# Designing a minibinder against Cas2

The target is the CRISPR-associated endoribonuclease Cas2 from Planctomycetota.

Target sequence: MKTWYLIAYDVRDPKRLRHVSKKLEAYGSRIQYSIFRCRVDAETLAKLRWELSEILDTIDSLLVIPICTKCAGKVPVHSTPDQHGWADDPPTFQIL

Starting binder sequence: GKTEIITFFSEDKDEAFERMKEEFEKLGSSLLQKAYYILKELFEEDLKEGNDEAEHPAEFEKPKGSMKITVIQIKTDEGITMTLIIETEPAN

The predicted pose of the binder on its target:
């Protein structure tokens, strides 16, 4: 059974950041600077988490939040780095 | 692992979310502050839809350990009760 997840990250190195972003693009779509939306089953999520753990360093962190299908549709429409339905964190991470 | 449970009651949603924000701020991670805003948005949607009982987990991971925060919101005519269940597991 596939579930929607928001996957956010805090990666302190530009090279690792690029690798994390590229990995996540294979599973879903970016909805904010450091946040992706992915629809995967439990087995695929576990695989993704494992692959990310091989890239992440001890100072990096990952956030995984399951969301309902209805919420998933709303979140992409209402939230971009510059449209603040969400966090007031700066949208500009190291990719500028 | 360690489990911490925090429960509080507030008469309106703004007070409830402010208290929830304070609890997430105590956890000390900027990524967990993002988790607060994401969960707040989910709970605000639950309130708009008349869902009097809602539960949203957030899983926070580092290579050296993990934390799961489950937030439960119960809306009554008197206000909102929030329960935060914080489960911390050390790295192995």
């Amino acid at each position: 059974m596939k579930t929607w997840y928001l996957i956010a990250y805090d990666v302190r190195d530009p090279k690792r950041l690029r690798h994390v972003s590229k990995k996540l693009e294979a599973y879903g779509s970016r909805i904010q600077y450091s946040i992706f939306r992915c629809r995967v089953d439990a087995e695929t999520l576990a695989k993704l988490r494992w692959e990310l753990s091989e890239i992440l360093d001890t100072i990096d962190s990952l956030l995984v939040i399951p969301i309902c299908t209805k919420c998933a549709g709303k979140v992409p429409v209402h939230s971009t780095p510059d449209q603040h339905g969400w966090a007031d964190d700066p949208p500009t991470f190291q990719i500028l | 692992g360690k489990t911490e449970i925090i429960t509080f009651f507030s008469e309106d949603k703004d007070e409830a979310f402010e208290r929830m924000k304070e609890e997430f701020e105590k956890l000390g991670s900027s990524l967990l502050q993002k988790a607060y805003y994401i969960l707040k948005e989910l709970f605000e949607e639950d309130l708009k839809e008349g869902n009097d009982e809602a539960e949203h987990p957030a899983e926070f991971e580092k290579p050296k350990g993990s934390m799961k925060i489950t937030v439960i919101q119960i809306k009554t005519d008197e206000g909102i009760t929030m329960t935060l269940i914080i489960e911390t597991e050390p790295a192995n």

All structures and binding effects described here are computed predictions, not experimental measurements.

## Trial 1

The binder with P to V at position 57 and K to T at position 62 is predicted to bind more avidly than the starting design. Both positions lie in its second strand. P57 rests against target P66, whereas valine only grazes target V64, I65 and P66; residue 62 meets target S61 either way. These contacts do not explain the gain, though both new residues are β-branched and may favor the strand's shape. The pair is kept, and this variant becomes the working design.

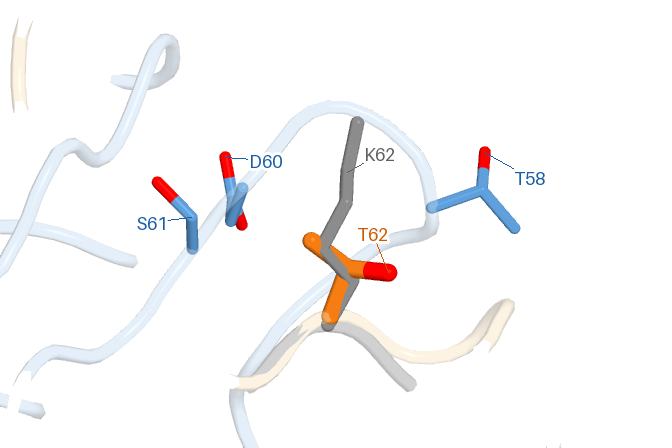
K to T at position 62 near target T58, D60 and S61, with the old side chain gray, the new one orange and target residues blue. In every panel, a dashed line is a polar contact in that particular model; the discussion ignores those that don't recur across predictions.

## Trial 2

For the variant with L to H at position 42 and V to S at position 57, predicted affinity is far lower than the working design's. In the binder's second helix, L42 lies against target I67 and C71; histidine keeps only I67, and binder E45 stops packing against target K74. Serine, like valine, makes only glancing contact. Both changes replace hydrocarbon with polar groups near nonpolar surface, a plausible cost, and neither is kept.

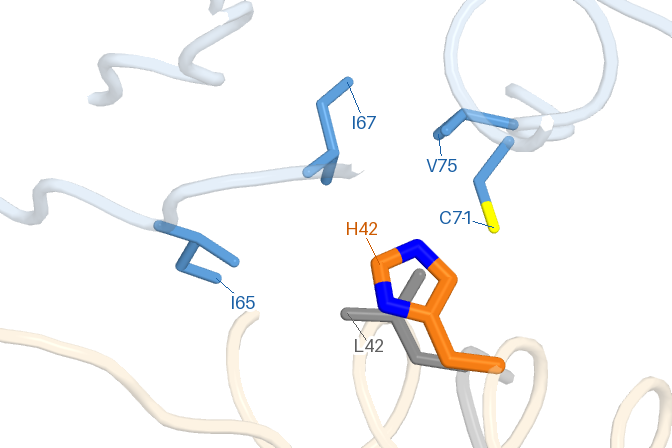
L to H at position 42, with target I65, I67, C71 and V75.

## Trial 3

With E to D at position 49 and P to N at position 63, predicted binding holds steady. Binder E49 forms salt bridges with target K70 and K74, which the shorter aspartate loses. In the loop after the second strand, asparagine gives up proline's contact with target D57, keeps T58 and hydrogen-bonds to the backbone of target L56. Either the effects cancel or both are small. The working design stands.

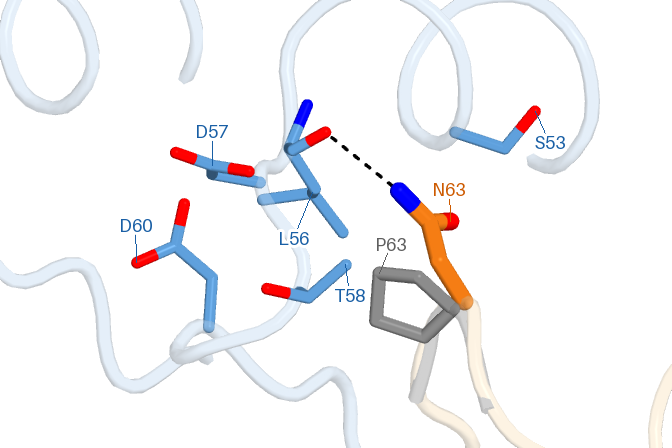
P to N at position 63, with target S53, L56, D57, T58 and D60.

## Trial 4

Changing E to M at position 49 and V to L at position 57 brings no appreciable change in predicted binding. Methionine only brushes the two target lysines, leucine packs against target P66, and binder I38 picks up target F93. The salt bridges have now been removed twice without a net penalty, suggesting that they contribute little. Neither change is adopted.

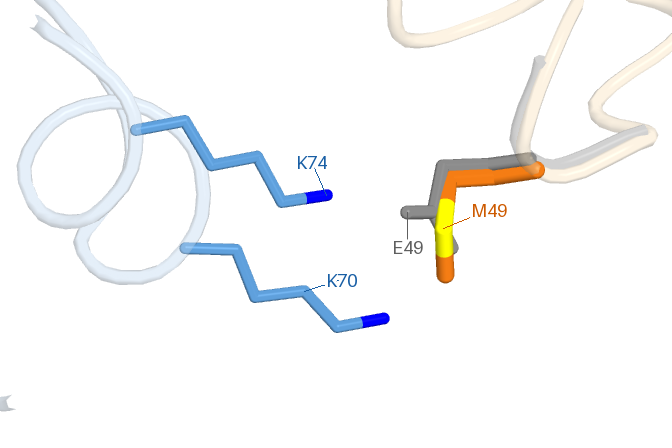
E to M at position 49, with target K70 and K74.

## Trial 5

The variant with L to N at position 39 and E to P at position 59 is probably a much worse binder, and the prediction yields no reliable bound arrangement. In the working design, L39 covers target I65, while E59 forms a salt bridge with target R49 and a backbone hydrogen bond with target V64. Proline lacks both the charge and the backbone NH used in strand pairing, and asparagine is a poor partner for isoleucine. Either could be responsible, and both are dropped.

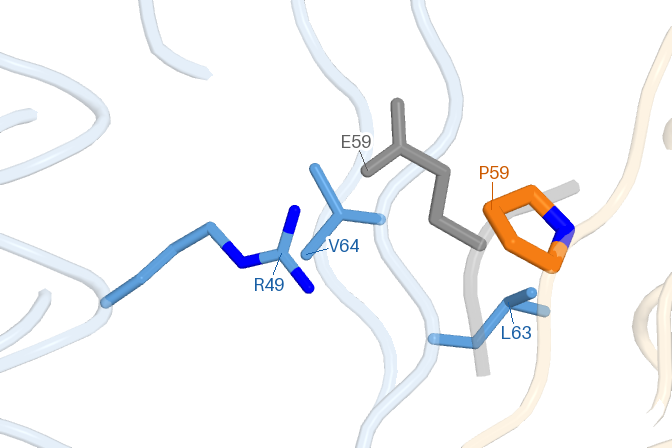
E to P at position 59, with target R49, L63 and V64.

## Trial 6

The binder with A to S at position 58 and F to L at position 60 is expected to bind less avidly than the working design. A58 sits against target I65 and F60 against target S61, but their replacements only skim the target strand. Binder T62 also loses target S61, and binder P63 loses target D57. The pattern suggests a general loosening along the strand, so the original residues stay.

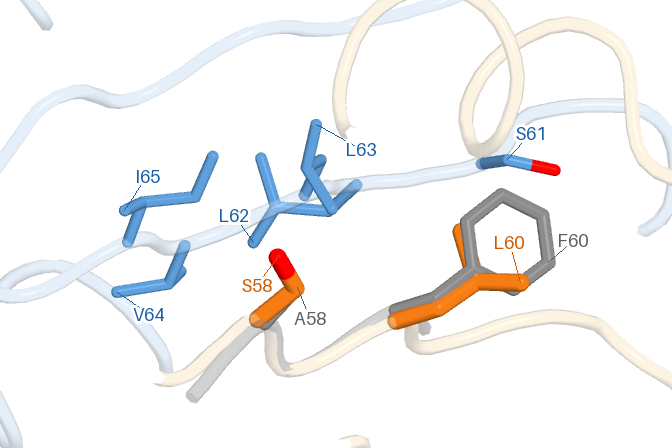
A to S at position 58 and F to L at position 60, with target S61, L62, L63, V64 and I65.

## Trial 7

For the variant with K to L at position 34 and P to K at position 63, predicted affinity is higher. Helix residue 34 packs against target I35 before and after, but leucine offers this nonpolar neighbor an uncharged surface. K63 retains target T58 and trades proline's contact with target D57 for a hydrogen bond to the backbone of target S53. Either change may supply the gain, and both enter the working design.

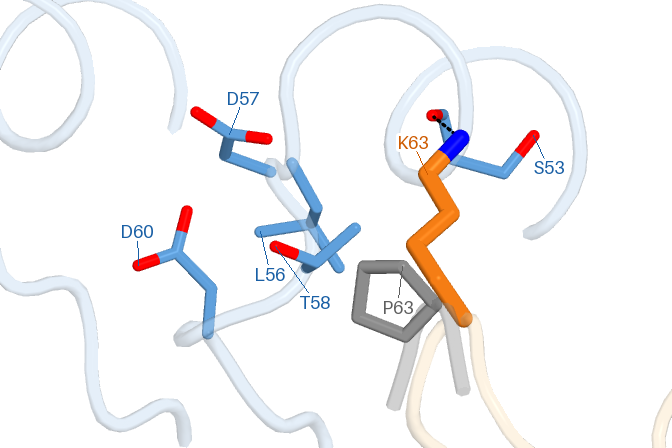
P to K at position 63, with target S53, L56, D57, T58 and D60.

## Trial 8

With L to M at position 42 and D to H at position 46, predicted binding stays about level. In the current complex L42 only grazes target I65, whereas methionine reaches target I67 and C71. Residue 46 has no lasting contact in either form. The added packing brings no evident benefit, and the changes are set aside.

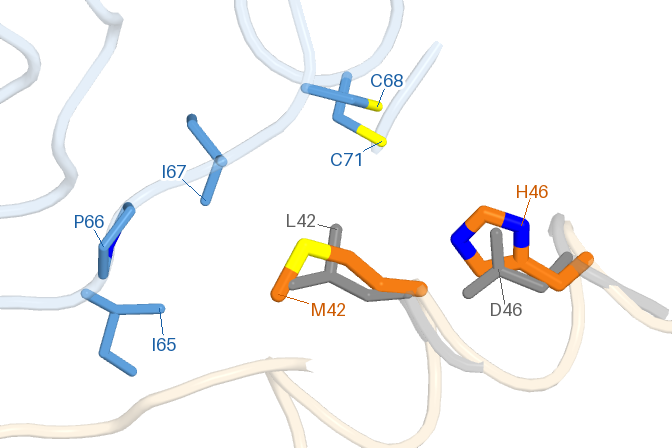
L to M at position 42 and D to H at position 46, with target I65, P66, I67, C68 and C71, the old binder overlaid on the new pose.

## Trial 9

Changing L to M at position 31 and L to N at position 34 is a predicted regression from the working design. Binder L31 nestles among target A8, Y9, S61, L62 and L63. Methionine gains D10 but loses S61 and L62, while asparagine leaves target I35 and just brushes W86 and F93. The helix appears to fit its nonpolar patch less well, and both leucines remain.

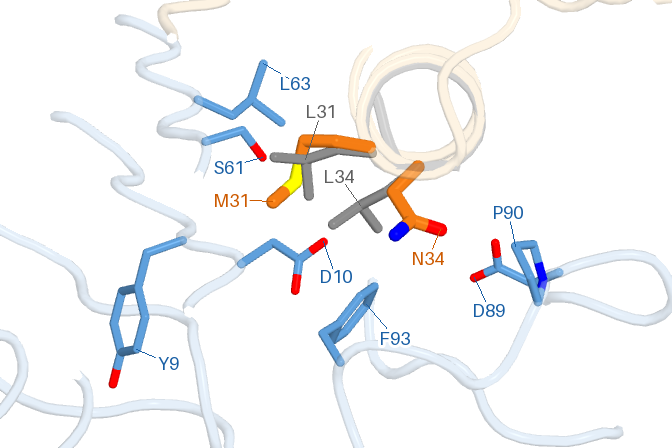
L to M at position 31 and L to N at position 34, with target Y9, D10, S61, L63, D89, P90 and F93, the old binder overlaid on the new pose.

## Trial 10

The changes E to Q at position 61 and K to L at position 63 are probably neutral for binding, according to the prediction. Glutamine turns the salt bridge with target R49 into a hydrogen bond and preserves the backbone pairing with target L62. Leucine loses the hydrogen bond to target S53 but packs against S53, L56, D57 and T58. Each seems to exchange one interaction for another, and neither is kept.

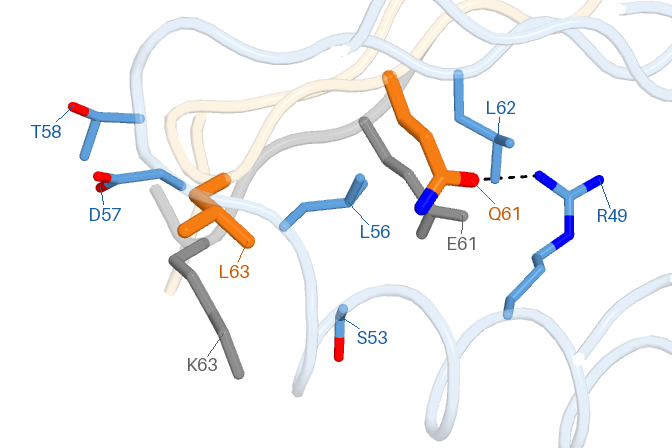
E to Q at position 61 and K to L at position 63, with target R49, S53, L56, D57, T58 and L62.

## Trial 11

The binder with K to S at position 2 and E to D at position 61 is expected to bind about as avidly as the working design. Position 2, in the first strand, makes no sustained contact. Aspartate loses some packing on target L62 but keeps the backbone hydrogen bond and the salt bridge to target R49, against which binder E59 now also packs. A shorter acid seems sufficient, but the working design stands.

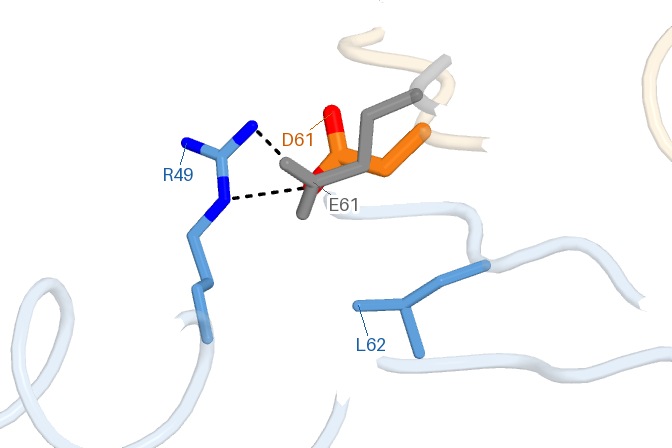
E to D at position 61, with target R49 and L62.

## Trial 12

For the variant with F to R at position 60 and E to D at position 61, predicted affinity is similar. Arginine lies against target S61 as phenylalanine does, perhaps through its long aliphatic stem, and D61 keeps both polar links. Binder L34, Y37 and I38 gain contacts with target W86, P90 and F93, respectively. An aromatic ring appears unnecessary at position 60, though neither change is adopted.

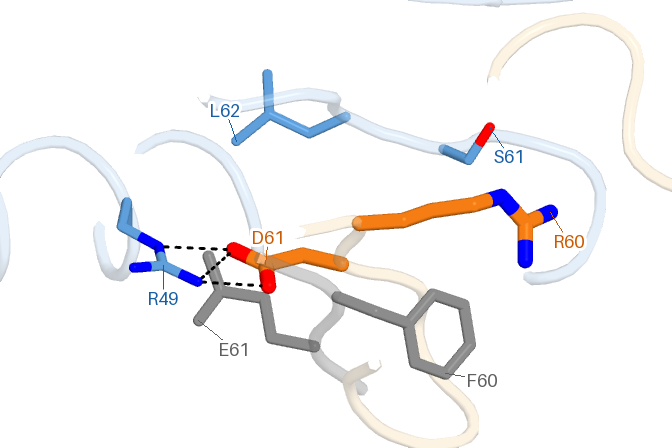
F to R at position 60 and E to D at position 61, with target R49, S61 and L62.

## Trial 13

With E to A at position 45 and E to D at position 61, predicted binding is essentially unchanged. Binder E45 bridges to target K74 in the starting complex but has no steady partner by now, so alanine probably removes little. D61 again holds target R49 and L62. New contacts of binder L34, E59 and K63 with target W86, R49 and D57, respectively, bring no net gain, and the variant is set aside.

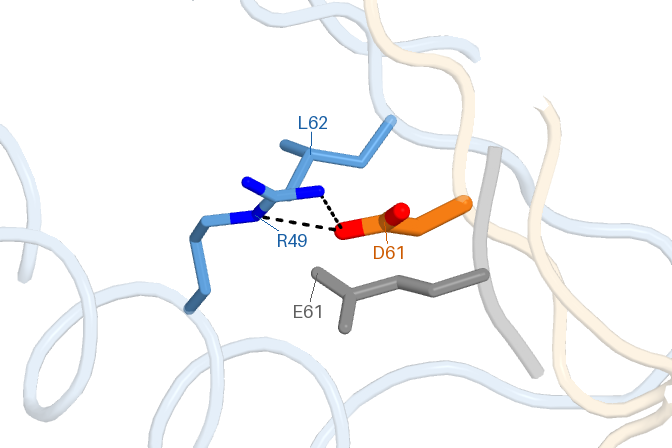
E to D at position 61, with target R49 and L62.

## Trial 14

Changing E to K at position 22 and E to D at position 61 makes no appreciable difference to predicted binding. Position 22, in the first helix, has no persistent target contact with either charge. D61 behaves as before, and the extra helix contacts of trial 12 reappear. Four similar outcomes support aspartate as an equivalent of glutamate here, but E61 stays.

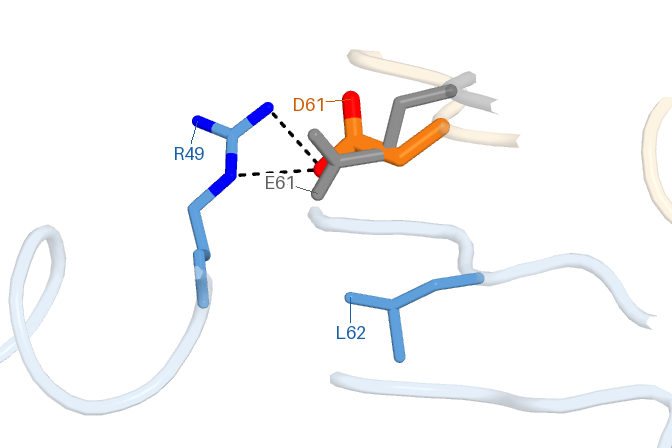
E to D at position 61, with target R49 and L62.

## Trial 15

The variant with L to D at position 31 and L to N at position 34 is predicted to be a much worse binder, with no dependable placement on the target. The leucines it removes cover target I35 and the patch around A8 and L63. Trial 9 has the same asparagine and a smaller loss, so aspartate is more damaging than methionine at position 31, probably because a charge is costly to bury there. Both changes are discarded.

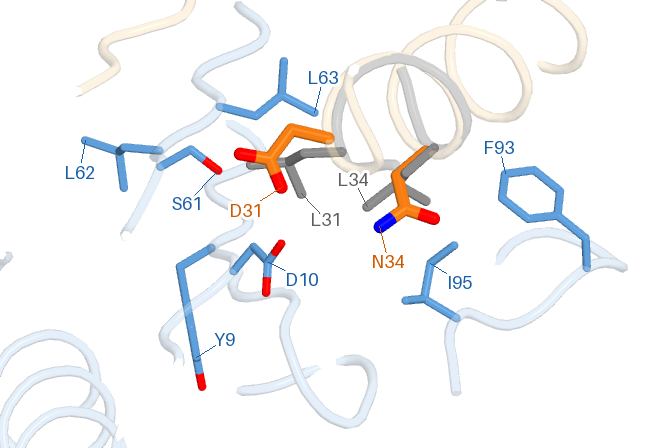
L to D at position 31 and L to N at position 34, with target Y9, D10, S61, L62, L63, F93 and I95, the variant overlaid on the earlier design's pose.

## Trial 16

The binder with S to K at position 30 and L to V at position 34 is predicted to bind about as avidly as the working design. S30 grazes target D10, and lysine makes no steady contact despite its complementary charge. Valine reaches target I35 only lightly, suggesting that a smaller nonpolar residue can serve at position 34. Neither change is carried forward.

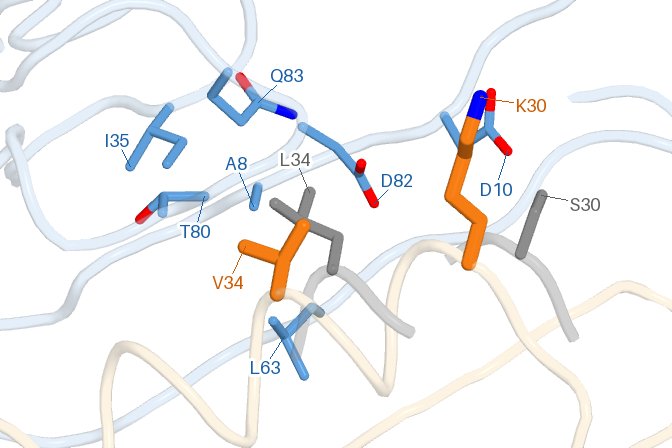
S to K at position 30 and L to V at position 34, with target A8, D10, I35, L63, T80, D82 and Q83.

## Trial 17

For the variant with N to T at position 51 and K to E at position 63, predicted affinity is lower. Loop residue 51 loses only a faint contact with target K70. Glutamate packs against target T58 and hydrogen-bonds to its backbone instead of that of S53, but brings a negative charge close to target D57. Repulsion is the likelier explanation, since uncharged residues at position 63 appear tolerated. The working design is retained.

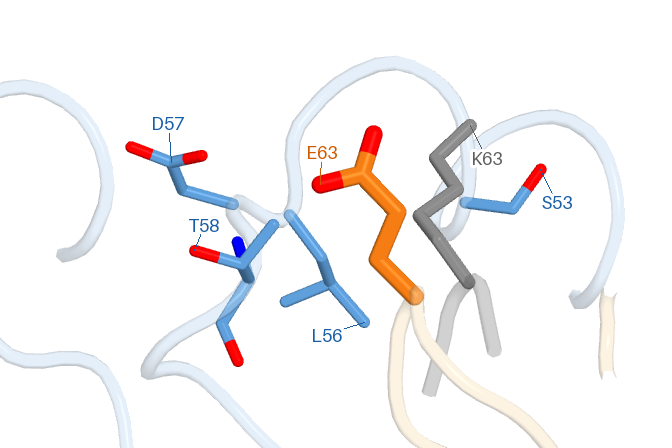
K to E at position 63, with target S53, L56, D57 and T58.

## Trial 18

With L to F at position 31 and E to Q at position 59, predicted binding weakens. Phenylalanine keeps all of leucine's partners and adds target D10 and W86. Glutamine preserves the backbone hydrogen bond with target V64 and packs against it, but loses the salt bridge to target R49. The lost charge pair or an awkward fit of the larger ring could account for the result, and neither change is kept.

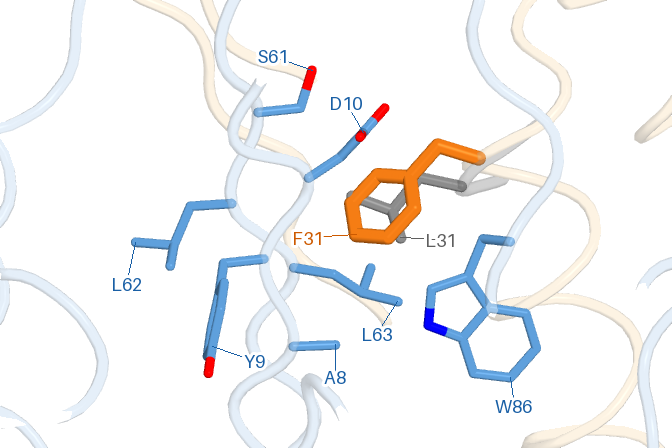
L to F at position 31, with target A8, Y9, D10, S61, L62, L63 and W86, the old binder overlaid on the new pose.

## What the target asks of a binder

The best design is that of trial 7, carrying K to L at position 34, P to V at position 57, K to T at position 62 and P to K at position 63. It is predicted to bind far better than the starting design, through a confidently modelled interface.

Final binder sequence: GKTEIITFFSEDKDEAFERMKEEFEKLGSSLLQLAYYILKELFEEDLKEGNDEAEHVAEFETKKGSMKITVIQIKTDEGITMTLIIETEPAN

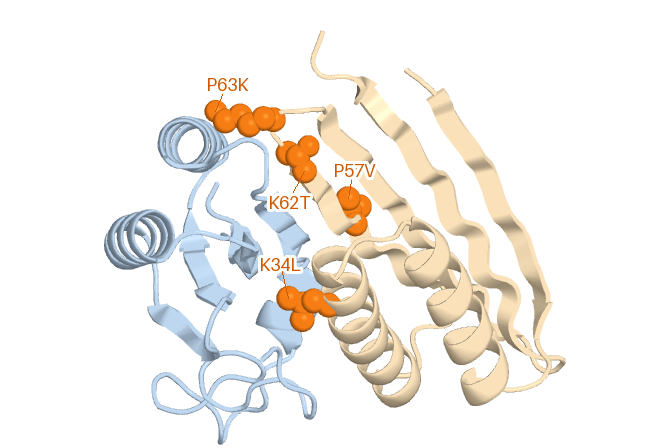
The final complex, with the target pale blue, the binder pale orange and side chains that differ from the start as orange spheres.

The predictions favor a helix with a nonpolar face. Binder L31 fills the patch formed by target A8, Y9 and S61 to L63, and every variant replacing it fares worse, although always alongside a second change. Leucine or valine at position 34 meets target I35, while binder A35, I38 and L39 cover target L63, L6 and I65.

They also favor a strand that pairs with the backbone of target V64 and L62 through positions 59 and 61. Glutamate at 59 and either acid at 61 engage target R49, with glutamine tolerated at 61. Valine or leucine suits position 57, alanine 58, phenylalanine or arginine 60, and threonine 62. Lysine or leucine serves at position 63, while the salt bridges to target K70 and K74 appear dispensable.

The predictions argue most clearly against a negative charge at position 31. With less certainty, because changes come in pairs, they discourage an acid at 63, proline at 59, and polar replacements at 34, 39, 42, 57 and 58.